Computed mutants of a helical minibinder against a universal stress protein from Pseudonocardia

The target is a universal stress protein from Pseudonocardia; the sequence used may be one domain of it.

Target sequence: MSLPGTVVAGIDGSDLANEAARWAAAEAARHRCVLRLVRAYQLPPSSAPEASSLLWSHAHHQLWNAAHHARAVVPELAVEQAVVEGDPAEVLLREAAGARVLVVGTRGVGGFASLLVGSVGAALARQAPCPLVVVRGPVLSDAALRHTDRTRPVVVGVDGAPASEPALAFAFAEADAWAAPLVAVHAWLEHLEDPDALAELAELEEQERELLAERLAGWTGKYPGVRVSRELVHGPPARTLVARSAHARLVVVGSSGRGPVGRVLLGSTGRALLHHALAPVAVVRPDGPGAAPDRT

Starting binder, 84 residues: EIIKFKLSLNDDDDDDDDDFSVSLSFSFDVDKMTKSEFRRMIRKLLFLFKKYRKYARNGNEDIYEFLYELKQFILHLFKLKAKA

This is the structural model for those sequences.
Amino acid sequence: MSLPGTVVAGIDGSDLANEAARWAAAEAARHRCVLRLVRAYQLPPSSAPEASSLLWSHAHHQLWNAAHHARAVVPELAVEQAVVEGDPAEVLLREAAGARVLVVGTRGVGGFASLLVGSVGAALARQAPCPLVVVRGPVLSDAALRHTDRTRPVVVGVDGAPASEPALAFAFAEADAWAAPLVAVHAWLEHLEDPDALAELAELEEQERELLAERLAGWTGKYPGVRVSRELVHGPPARTLVARSAHARLVVVGSSGRGPVGRVLLGSTGRALLHHALAPVAVVRPDGPGAAPDRT
Amino acid sequence: EIIKFKLSLNDDDDDDDDDFSVSLSFSFDVDKMTKSEFRRMIRKLLFLFKKYRKYARNGNEDIYEFLYELKQFILHLFKLKAKA
Repeated sequence: MSLPGTVVAGIDGSDLANEAARWAAAEAARHRCVLRLVRAYQLPPSSAPEASSLLWSHAHHQLWNAAHHARAVVPELAVEQAVVEGDPAEVLLREAAGARVLVVGTRGVGGFASLLVGSVGAALARQAPCPLVVVRGPVLSDAALRHTDRTRPVVVGVDGAPASEPALAFAFAEADAWAAPLVAVHAWLEHLEDPDALAELAELEEQERELLAERLAGWTGKYPGVRVSRELVHGPPARTLVARSAHARLVVVGSSGRGPVGRVLLGSTGRALLHHALAPVAVVRPDGPGAAPDRT
Repeated sequence: EIIKFKLSLNDDDDDDDDDFSVSLSFSFDVDKMTKSEFRRMIRKLLFLFKKYRKYARNGNEDIYEFLYELKQFILHLFKLKAKA
């Protein structure tokens, strides 16, 4: 399976954008591809020429800072910088076409508060044509970002839907590239406290466990060096995935697989992760990179 | 209240090895369903899941989607009955 050749990072000048650039640098180095840093900006209507020039200079300075942070992680990394006029979400969606991954920071909030998923991040999660990685806070130190760590897994949430296959593909590729184990978390529906209902659903649970094993076997065959563990949990997947994120290198989720118009592509699990995860979160849409495993 | 559920396996990729096609349609009144009728329906749906599960194979996304939708419906029925 071939992957697109560029890691794209969206830069807005915040501290979280610099953290995103640091993560993206390690990602680009690990996949031996170019890092492209993109600063989108919009001119106010009727802007004077002096205001336009100042905004342009400010955008370039922000890119220079982000590139500095990226090169602190990977000194010899090939880094491209682009200042692009336009709506940030539209610019980043266009840049993401053909990219391996689009990396952004959440809109930064200092102090104690949980970071909110900003309007740009939410739009990208719904529409990105490649995997979207959202960096929510400080990532690992520069040295830790460069090095593999077999104790820090890639965690992927699976629900058995065909729409989850691109997320599995991305998670396996990342685990392979990082020499990390992969933990597949399959959450079972929580709201059945009736003992008779639980007994009747035990057979379905066993069937689901078997189906998950079959889907994972295809990916395990394609990535034989990736150590895979499976975890079936009772309860909402968000809680389990957030808890696992504390020791994860990356948490990967797919979008909801049902009907495109009436369904939020980023379900409650993805929203909870974007608000609470303690590791970068990858959101992979059904139409993103990552095909089903090769059939041999 | 009448609950209608339709689920079809109309594989756009009809070149899979089994060339399998199935259509399931259920319609029932949740307000009139007894506990015994509910259990009987759940067991029938679980039997259908197990029946069609054996046709699942790597790469046959239509069968996997069919099974997923059937599972979601079964779980939805438990949620509806818990509220009643």

Every structure and every ranking described here comes from computation: binding was judged from modelled complexes and how favorable their interfaces looked, and nothing was measured.

The first mutant combines two swaps in the binder, R53Y and N60Q. R53 sits on helix 1, where it hydrogen-bonds to target Q207, pairs its charge with target E210 and E214, and lies against L211. N60, in the loop between the helices, has no steady contact with the target. Consider the two swaps together: relative to the starting design, predicted affinity is lowered. The model does not place this mutant reliably, so its new contacts cannot be read. A likely reason is that tyrosine has no positive charge to offer the two glutamates, though N60Q came along and its share is unknown. The starting design is kept.

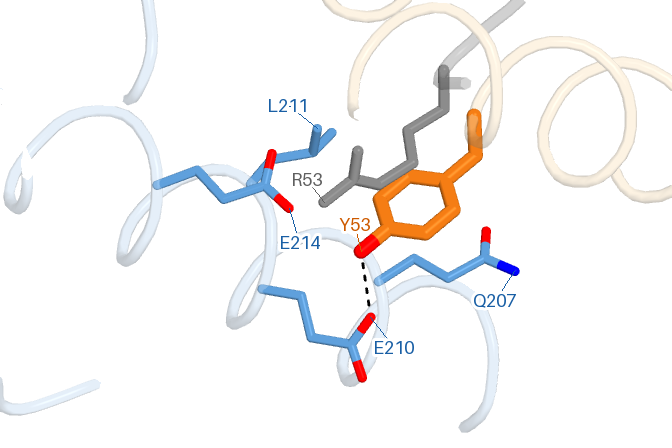
Close-up of R53Y with target residues Q207, E210, L211 and E214; the old side chain is gray, the new one orange and the target's residues blue. Only one of the repeated predictions is pictured each time, with dashes for its possible hydrogen bonds; some don't hold up in repeat predictions, and the text doesn't count them.

The next mutant pairs R39D on helix 1 with K71Y on helix 2. R39 makes only slight contact with target E200. K71 does more: its side chain hydrogen-bonds to the backbone of target D159, forms a salt bridge with E208 and rests against W188 and E208. As a variant of the best design so far, this double mutant is predicted to be a weaker binder of the target. Again the pose is too uncertain to interpret. Both swaps remove a positive charge near target acids, and R39D puts a negative one in its place, which probably hurts; the pair does not show which swap matters more. The starting design still stands.

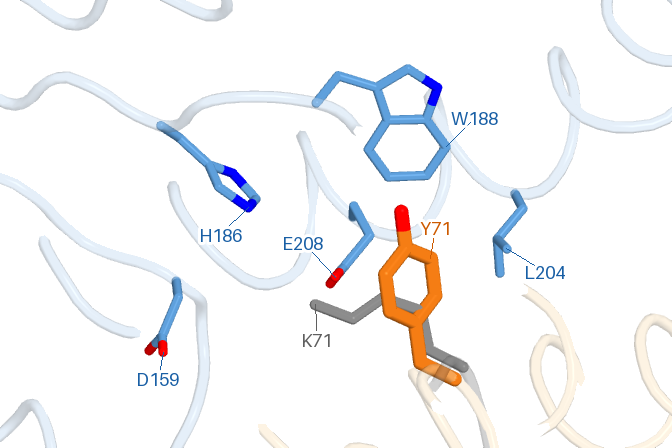
Close-up of K71Y, laid onto the earlier design's pose, with target residues D159, H186, W188, L204 and E208.

Another double mutant carries R57K, in the loop after helix 1, and K81M, near the end of helix 2. Neither original residue has a steady contact with the target. Applied to the best design so far, the pair is predicted to favor binding by a large margin. K57 now lies against target E214, and M81 rests on D196 and A197. Contacts also appear elsewhere: K35 forms a salt bridge with D196, R39 hydrogen-bonds to the backbone of D196, and I42 touches E200, while F49 lets go of L204. The greasy methionine probably suits A197 better than a lysine would, but the swaps were made together and neither can claim the gain. Both are carried forward.

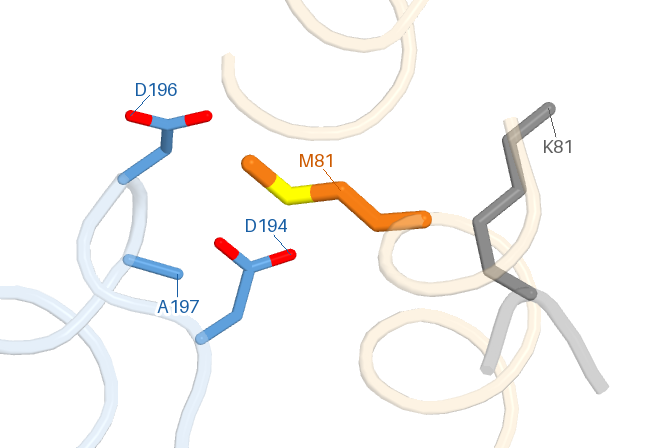
Close-up of K81M with target residues D194, D196 and A197.

F49R is a single swap in the middle of helix 1. F49 now touches only target Q207, a polar residue. This swap is expected to strengthen the complex with the target. R49 hydrogen-bonds to Q207 and forms a salt bridge with E208, and the backbone of L46 gains a hydrogen bond to Q207. There are costs: K50 no longer touches Q207, R53 loses its hydrogen bond to that residue, and L75 leaves L204. The gain plausibly comes from trading an aromatic ring in polar surroundings for a positive charge beside an acid. F49R joins the best design so far.

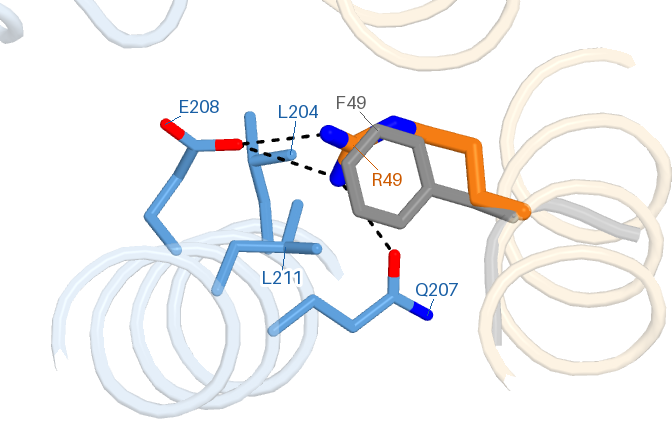
Close-up of F49R with target residues L204, Q207, E208 and L211.

The next mutant returns to positions 39 and 71 with R39E and K71A. R39 now hydrogen-bonds to the backbone of target D196, lies against that residue and forms a salt bridge with E200. K71 keeps its hydrogen bond to the backbone of D159 and its salt bridge with E208. In the model, this variant engages the target much less strongly than the best design so far does. No trustworthy pose comes with it. The losses fit the chemistry, since glutamate would face target acids and alanine can neither hydrogen-bond through its side chain nor carry charge, but the two effects cannot be separated here. The best design so far is unchanged.

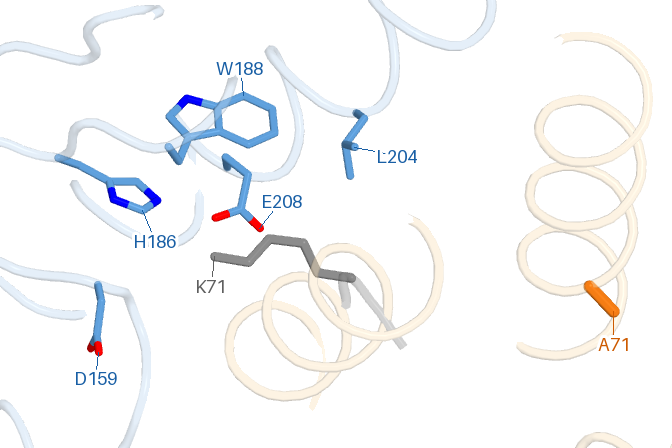
Close-up of K71A, laid onto the earlier design's pose, with target residues D159, H186, W188, L204 and E208.

Y64W is a swap on helix 2, where Y64 lies against target R215. By the model's reckoning, this mutant is about as good a binder as the best design so far. W64 reaches L211 and E214 as well as R215, K57 regains contact with E214, and Y68 touches G160. Against that, L67 comes away from L211 and L75 from W188. The wider aromatic surface is perhaps offset by these losses. The swap is not carried forward, so position 64 remains tyrosine.

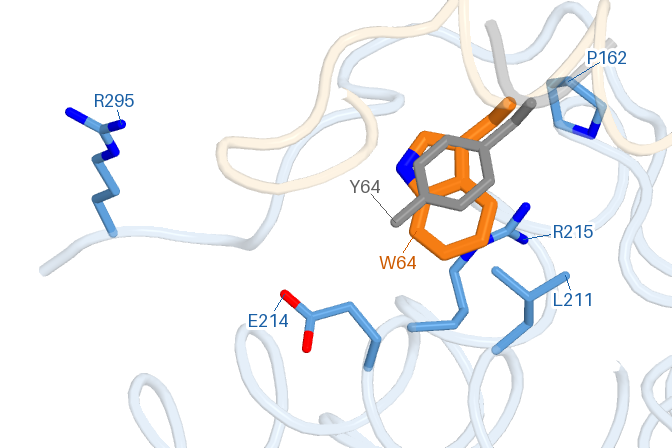
Close-up of Y64W with target residues P162, L211, E214, R215 and R295.

The following mutant joins G59M, in the loop, with Y68F on helix 2. G59 has no steady contact with the target, whereas Y68 lies against D159 and A161. Relative to the best design so far, predicted affinity is neither raised nor lowered to any clear degree. M59 only grazes target E165. F68 keeps A161 but loses D159, and L75 again leaves W188. Phenylalanine differs from tyrosine only by a hydroxyl group, so this result suggests that the hydroxyl is not essential here. The best design so far is unchanged.

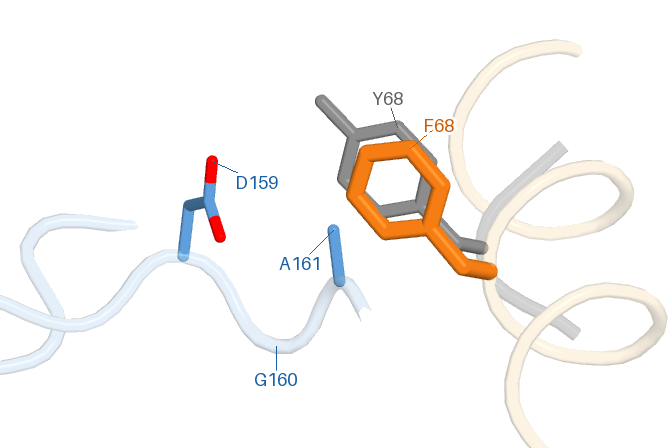
Close-up of Y68F with target residues D159, G160 and A161.

Y64G and F78W come next, both on helix 2. Y64 touches target R215, and F78 sits among L192, A197, E200 and L201. As a variant of the best design so far, the mutant is predicted to be a far weaker binder of the target. G64 retains only a slight touch on P162. W78 still meets all four of the residues that F78 did, yet M81 loses both D196 and A197. Glycine has no side chain with which to cover R215, and tryptophan's extra bulk may disturb its neighbors, but the pair leaves the blame shared. Neither swap is kept.

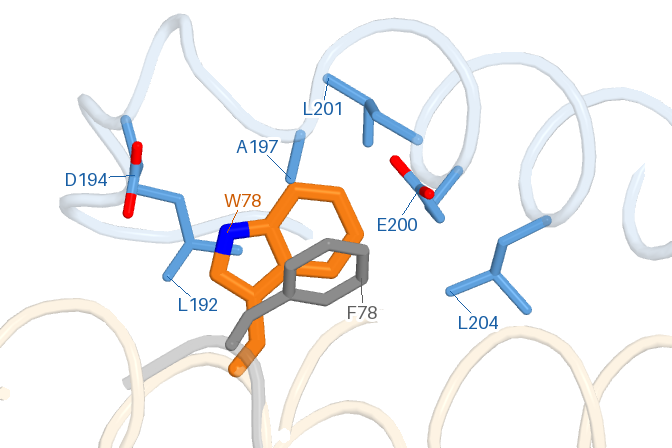
Close-up of F78W with target residues L192, D194, A197, E200, L201 and L204.

N58H, in the loop, is paired with E61T, at the start of helix 2. N58 has no steady contact with the target, and E61 lies against P162. Applied to the best design so far, the two swaps are predicted to be close to neutral for binding. H58 makes a passing contact with target E165, and T61 still rests on P162. That preserved contact may explain why so little changes. The best design so far stays as it is.

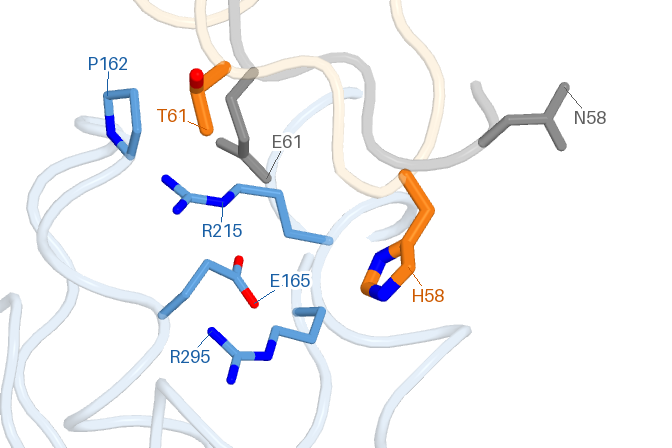
Close-up of E61T and N58H with target residues P162, E165, R215 and R295.

K71S tests position 71 alone. The lysine still holds the backbone of target D159 by a hydrogen bond and E208 by a salt bridge. This swap is expected to weaken the complex with the target severely. S71 hydrogen-bonds to E208 but loses the link to D159 and the salt bridge, and new contacts from L75 to L189 and L204 do not make up for it. Serine is short and uncharged, which probably explains the loss. With no other swap present, this result ties position 71 directly to predicted binding. Lysine stays.

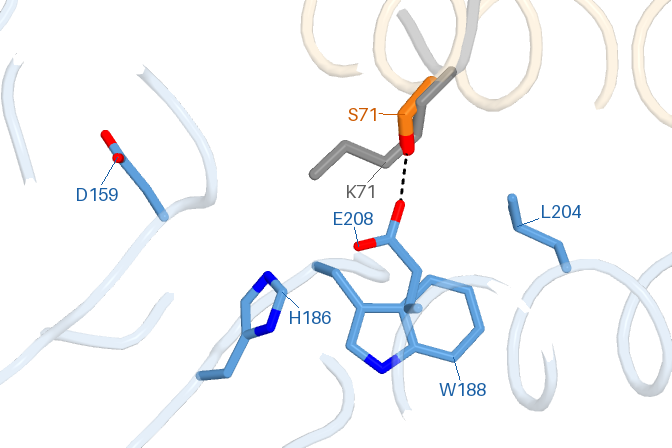
Close-up of K71S with target residues D159, H186, W188, L204 and E208.

The next mutant makes two charge-preserving swaps, R43K on helix 1 and E65D on helix 2. R43 forms a salt bridge with target E200; E65 lies against P162 and pairs with R258. In the model, this variant engages the target about as strongly as the best design so far does. K43 keeps the salt bridge with E200. D65 keeps P162 but loses R258, perhaps because aspartate is shorter. Y68 gains G160 while L75 leaves W188. The pair looks tolerated, though it is not carried forward.

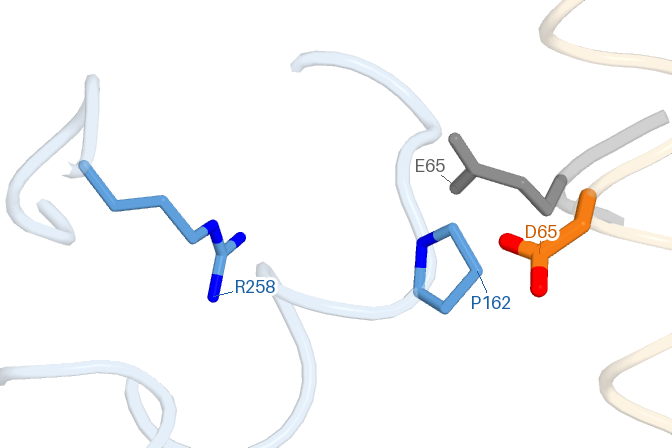
Close-up of E65D with target residues P162 and R258.

Positions 64 and 78 change together again, this time as Y64E and F78H. Y64 touches target R215, and F78 fills the space among L192, A197, E200 and L201. By the model's reckoning, this mutant is a far weaker binder than the best design so far. Its pose is not dependable enough to describe contacts. Histidine is more polar than phenylalanine and probably suits the largely greasy surroundings of position 78 less well, but the part played by Y64E cannot be set apart. The best design so far holds.

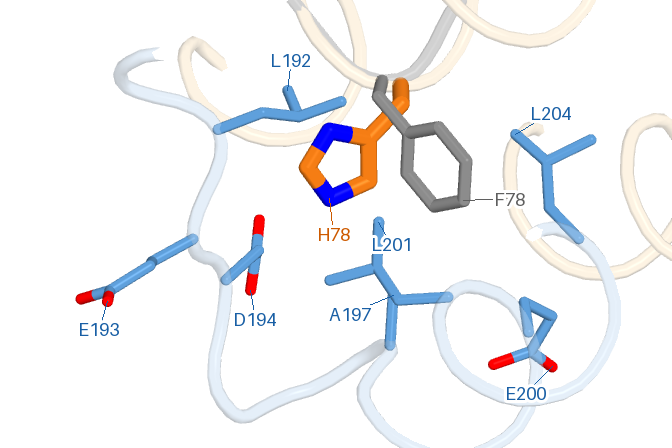
Close-up of F78H, laid onto the earlier design's pose, with target residues L192, E193, D194, A197, E200, L201 and L204.

Y64M and Y68K replace two tyrosines on helix 2. Y64 touches target R215, and Y68 lies against D159 and A161. Consider both swaps at once: relative to the best design so far, predicted affinity is lowered. M64 meets P162 as well as R215, and K68 keeps A161 but not D159. L75 gains L204, while L67 loses L211. Both swaps give up an aromatic ring, which may be the common thread, although the contacts alone do not settle it. Both tyrosines remain.

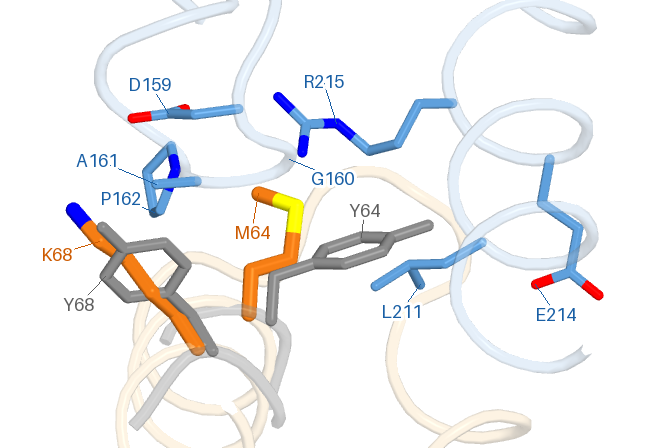
Close-up of Y64M and Y68K with target residues D159, G160, A161, P162, L211, E214 and R215.

A82W lies near the end of helix 2, where A82 only brushes target D194. As a variant of the best design so far, it is predicted to be an equally effective binder, within a small margin. W82 makes a fuller contact with D194, but a large aromatic ring probably gains little from a lone charged residue. Alanine is retained.

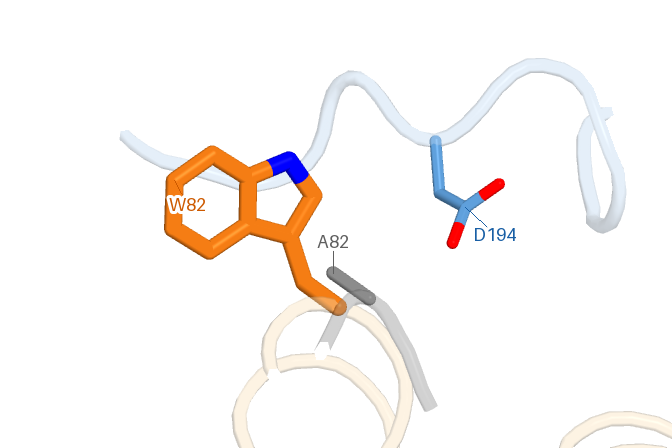
Close-up of A82W with target residue D194.

Y64W returns, now alongside K71R. Y64 touches target R215; K71 hydrogen-bonds to the backbone of D159 and forms a salt bridge with E208. Applied to the best design so far, the pair is predicted to favor binding. W64 covers L211, E214 and R215. R71 keeps both of the lysine's links and adds a hydrogen bond to H186. E61 gains a salt bridge with R215, while R53 loses its one with E214. Since Y64W alone made little difference, the gain probably depends on K71R or on the combination; K71R was not tried alone. Both swaps are carried forward.

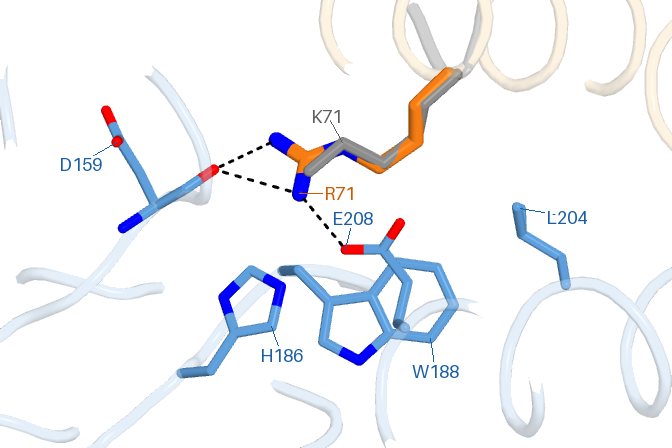
Close-up of K71R with target residues D159, H186, W188, L204 and E208.

W64T and E65W alter neighboring positions on helix 2. W64 lies against target L211, E214 and R215, and E65 against P162. This double mutant is expected to weaken the complex with the target. T64 touches only P162, and W65 meets P162 and R258. The salt bridge from E61 to R215 and the hydrogen bond from R53 to the backbone of E210 both disappear. Threonine is too small to cover what the tryptophan did, a probable part of the loss, though E65W may contribute. W64 and E65 stay.

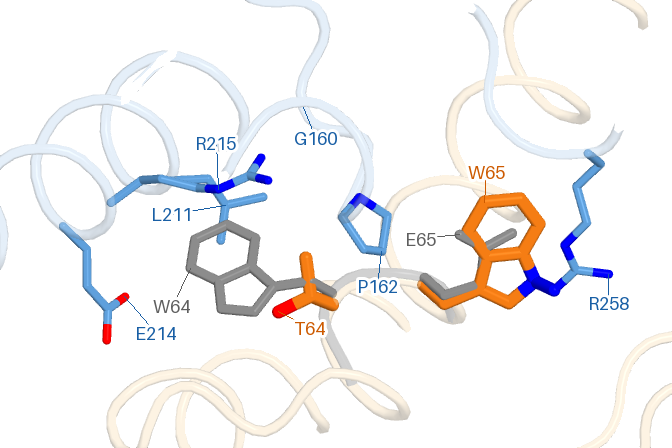
Close-up of W64T and E65W with target residues G160, P162, L211, E214, R215 and R258.

K79V is a single swap on helix 2, at a residue that just grazes target L192. In the model, this variant engages the target about as strongly as the best design so far does. V79 grazes L192 in the same way, and L67 loses L211. With so little contact before or after, a small effect is unsurprising. Lysine is kept.

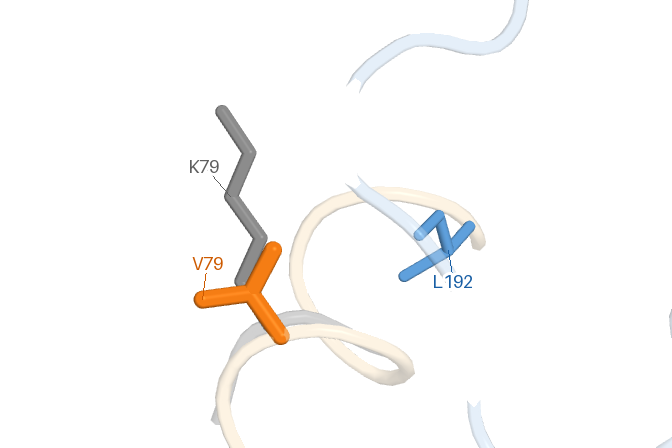
Close-up of K79V with target residue L192.

The best design overall is therefore the one that carries F49R, R57K, Y64W, K71R and K81M. It is predicted to be a far stronger binder than the starting design, with a confidently modelled interface.

Final binder sequence: EIIKFKLSLNDDDDDDDDDFSVSLSFSFDVDKMTKSEFRRMIRKLLFLRKKYRKYAKNGNEDIWEFLYELRQFILHLFKLMAKA

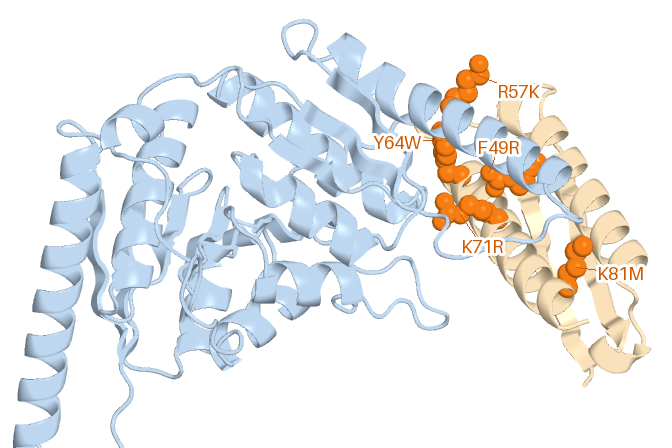
The whole final complex, target pale blue and binder pale orange, with the side chains that differ from the start as orange spheres.

Taken together, the predictions favor a binder that sets positive charge against the target's acidic helices and greasy side chains against its few nonpolar patches. On helix 1, R39, R43, R49 and R53 face target D196, E200, E208 and E210. Arginine at 49 has the clearest support, since F49R was tried alone. Lysine at 43 appears tolerated. Acidic residues at 39 and tyrosine at 53 are best avoided, although each was tested only alongside another swap.

On helix 2, position 71 needs a long, positively charged side chain that can reach both the backbone of D159 and E208. Serine alone is predicted to be very costly, and the mutants with alanine or tyrosine there also fare worse. Arginine looks at least as suitable as lysine. Position 78 favors phenylalanine among L192, A197, E200 and L201; tryptophan and histidine both appear in much weaker mutants, but always with a change at 64. Position 64 accepts tyrosine or tryptophan beside R215, while glycine, glutamate, methionine and threonine occur only in weaker pairs. At 68, phenylalanine can apparently stand in for tyrosine, whereas lysine is doubtful. Methionine at 81 belongs to a strongly favorable pair and is worth keeping.

L46, L67, I74 and L75 supply further nonpolar contacts in the final model, but none was varied, so their importance is untested. The swaps tried at 58, 59, 61, 79 and 82 change little, which suggests that effort is better spent on the charged and greasy positions at the center of the interface.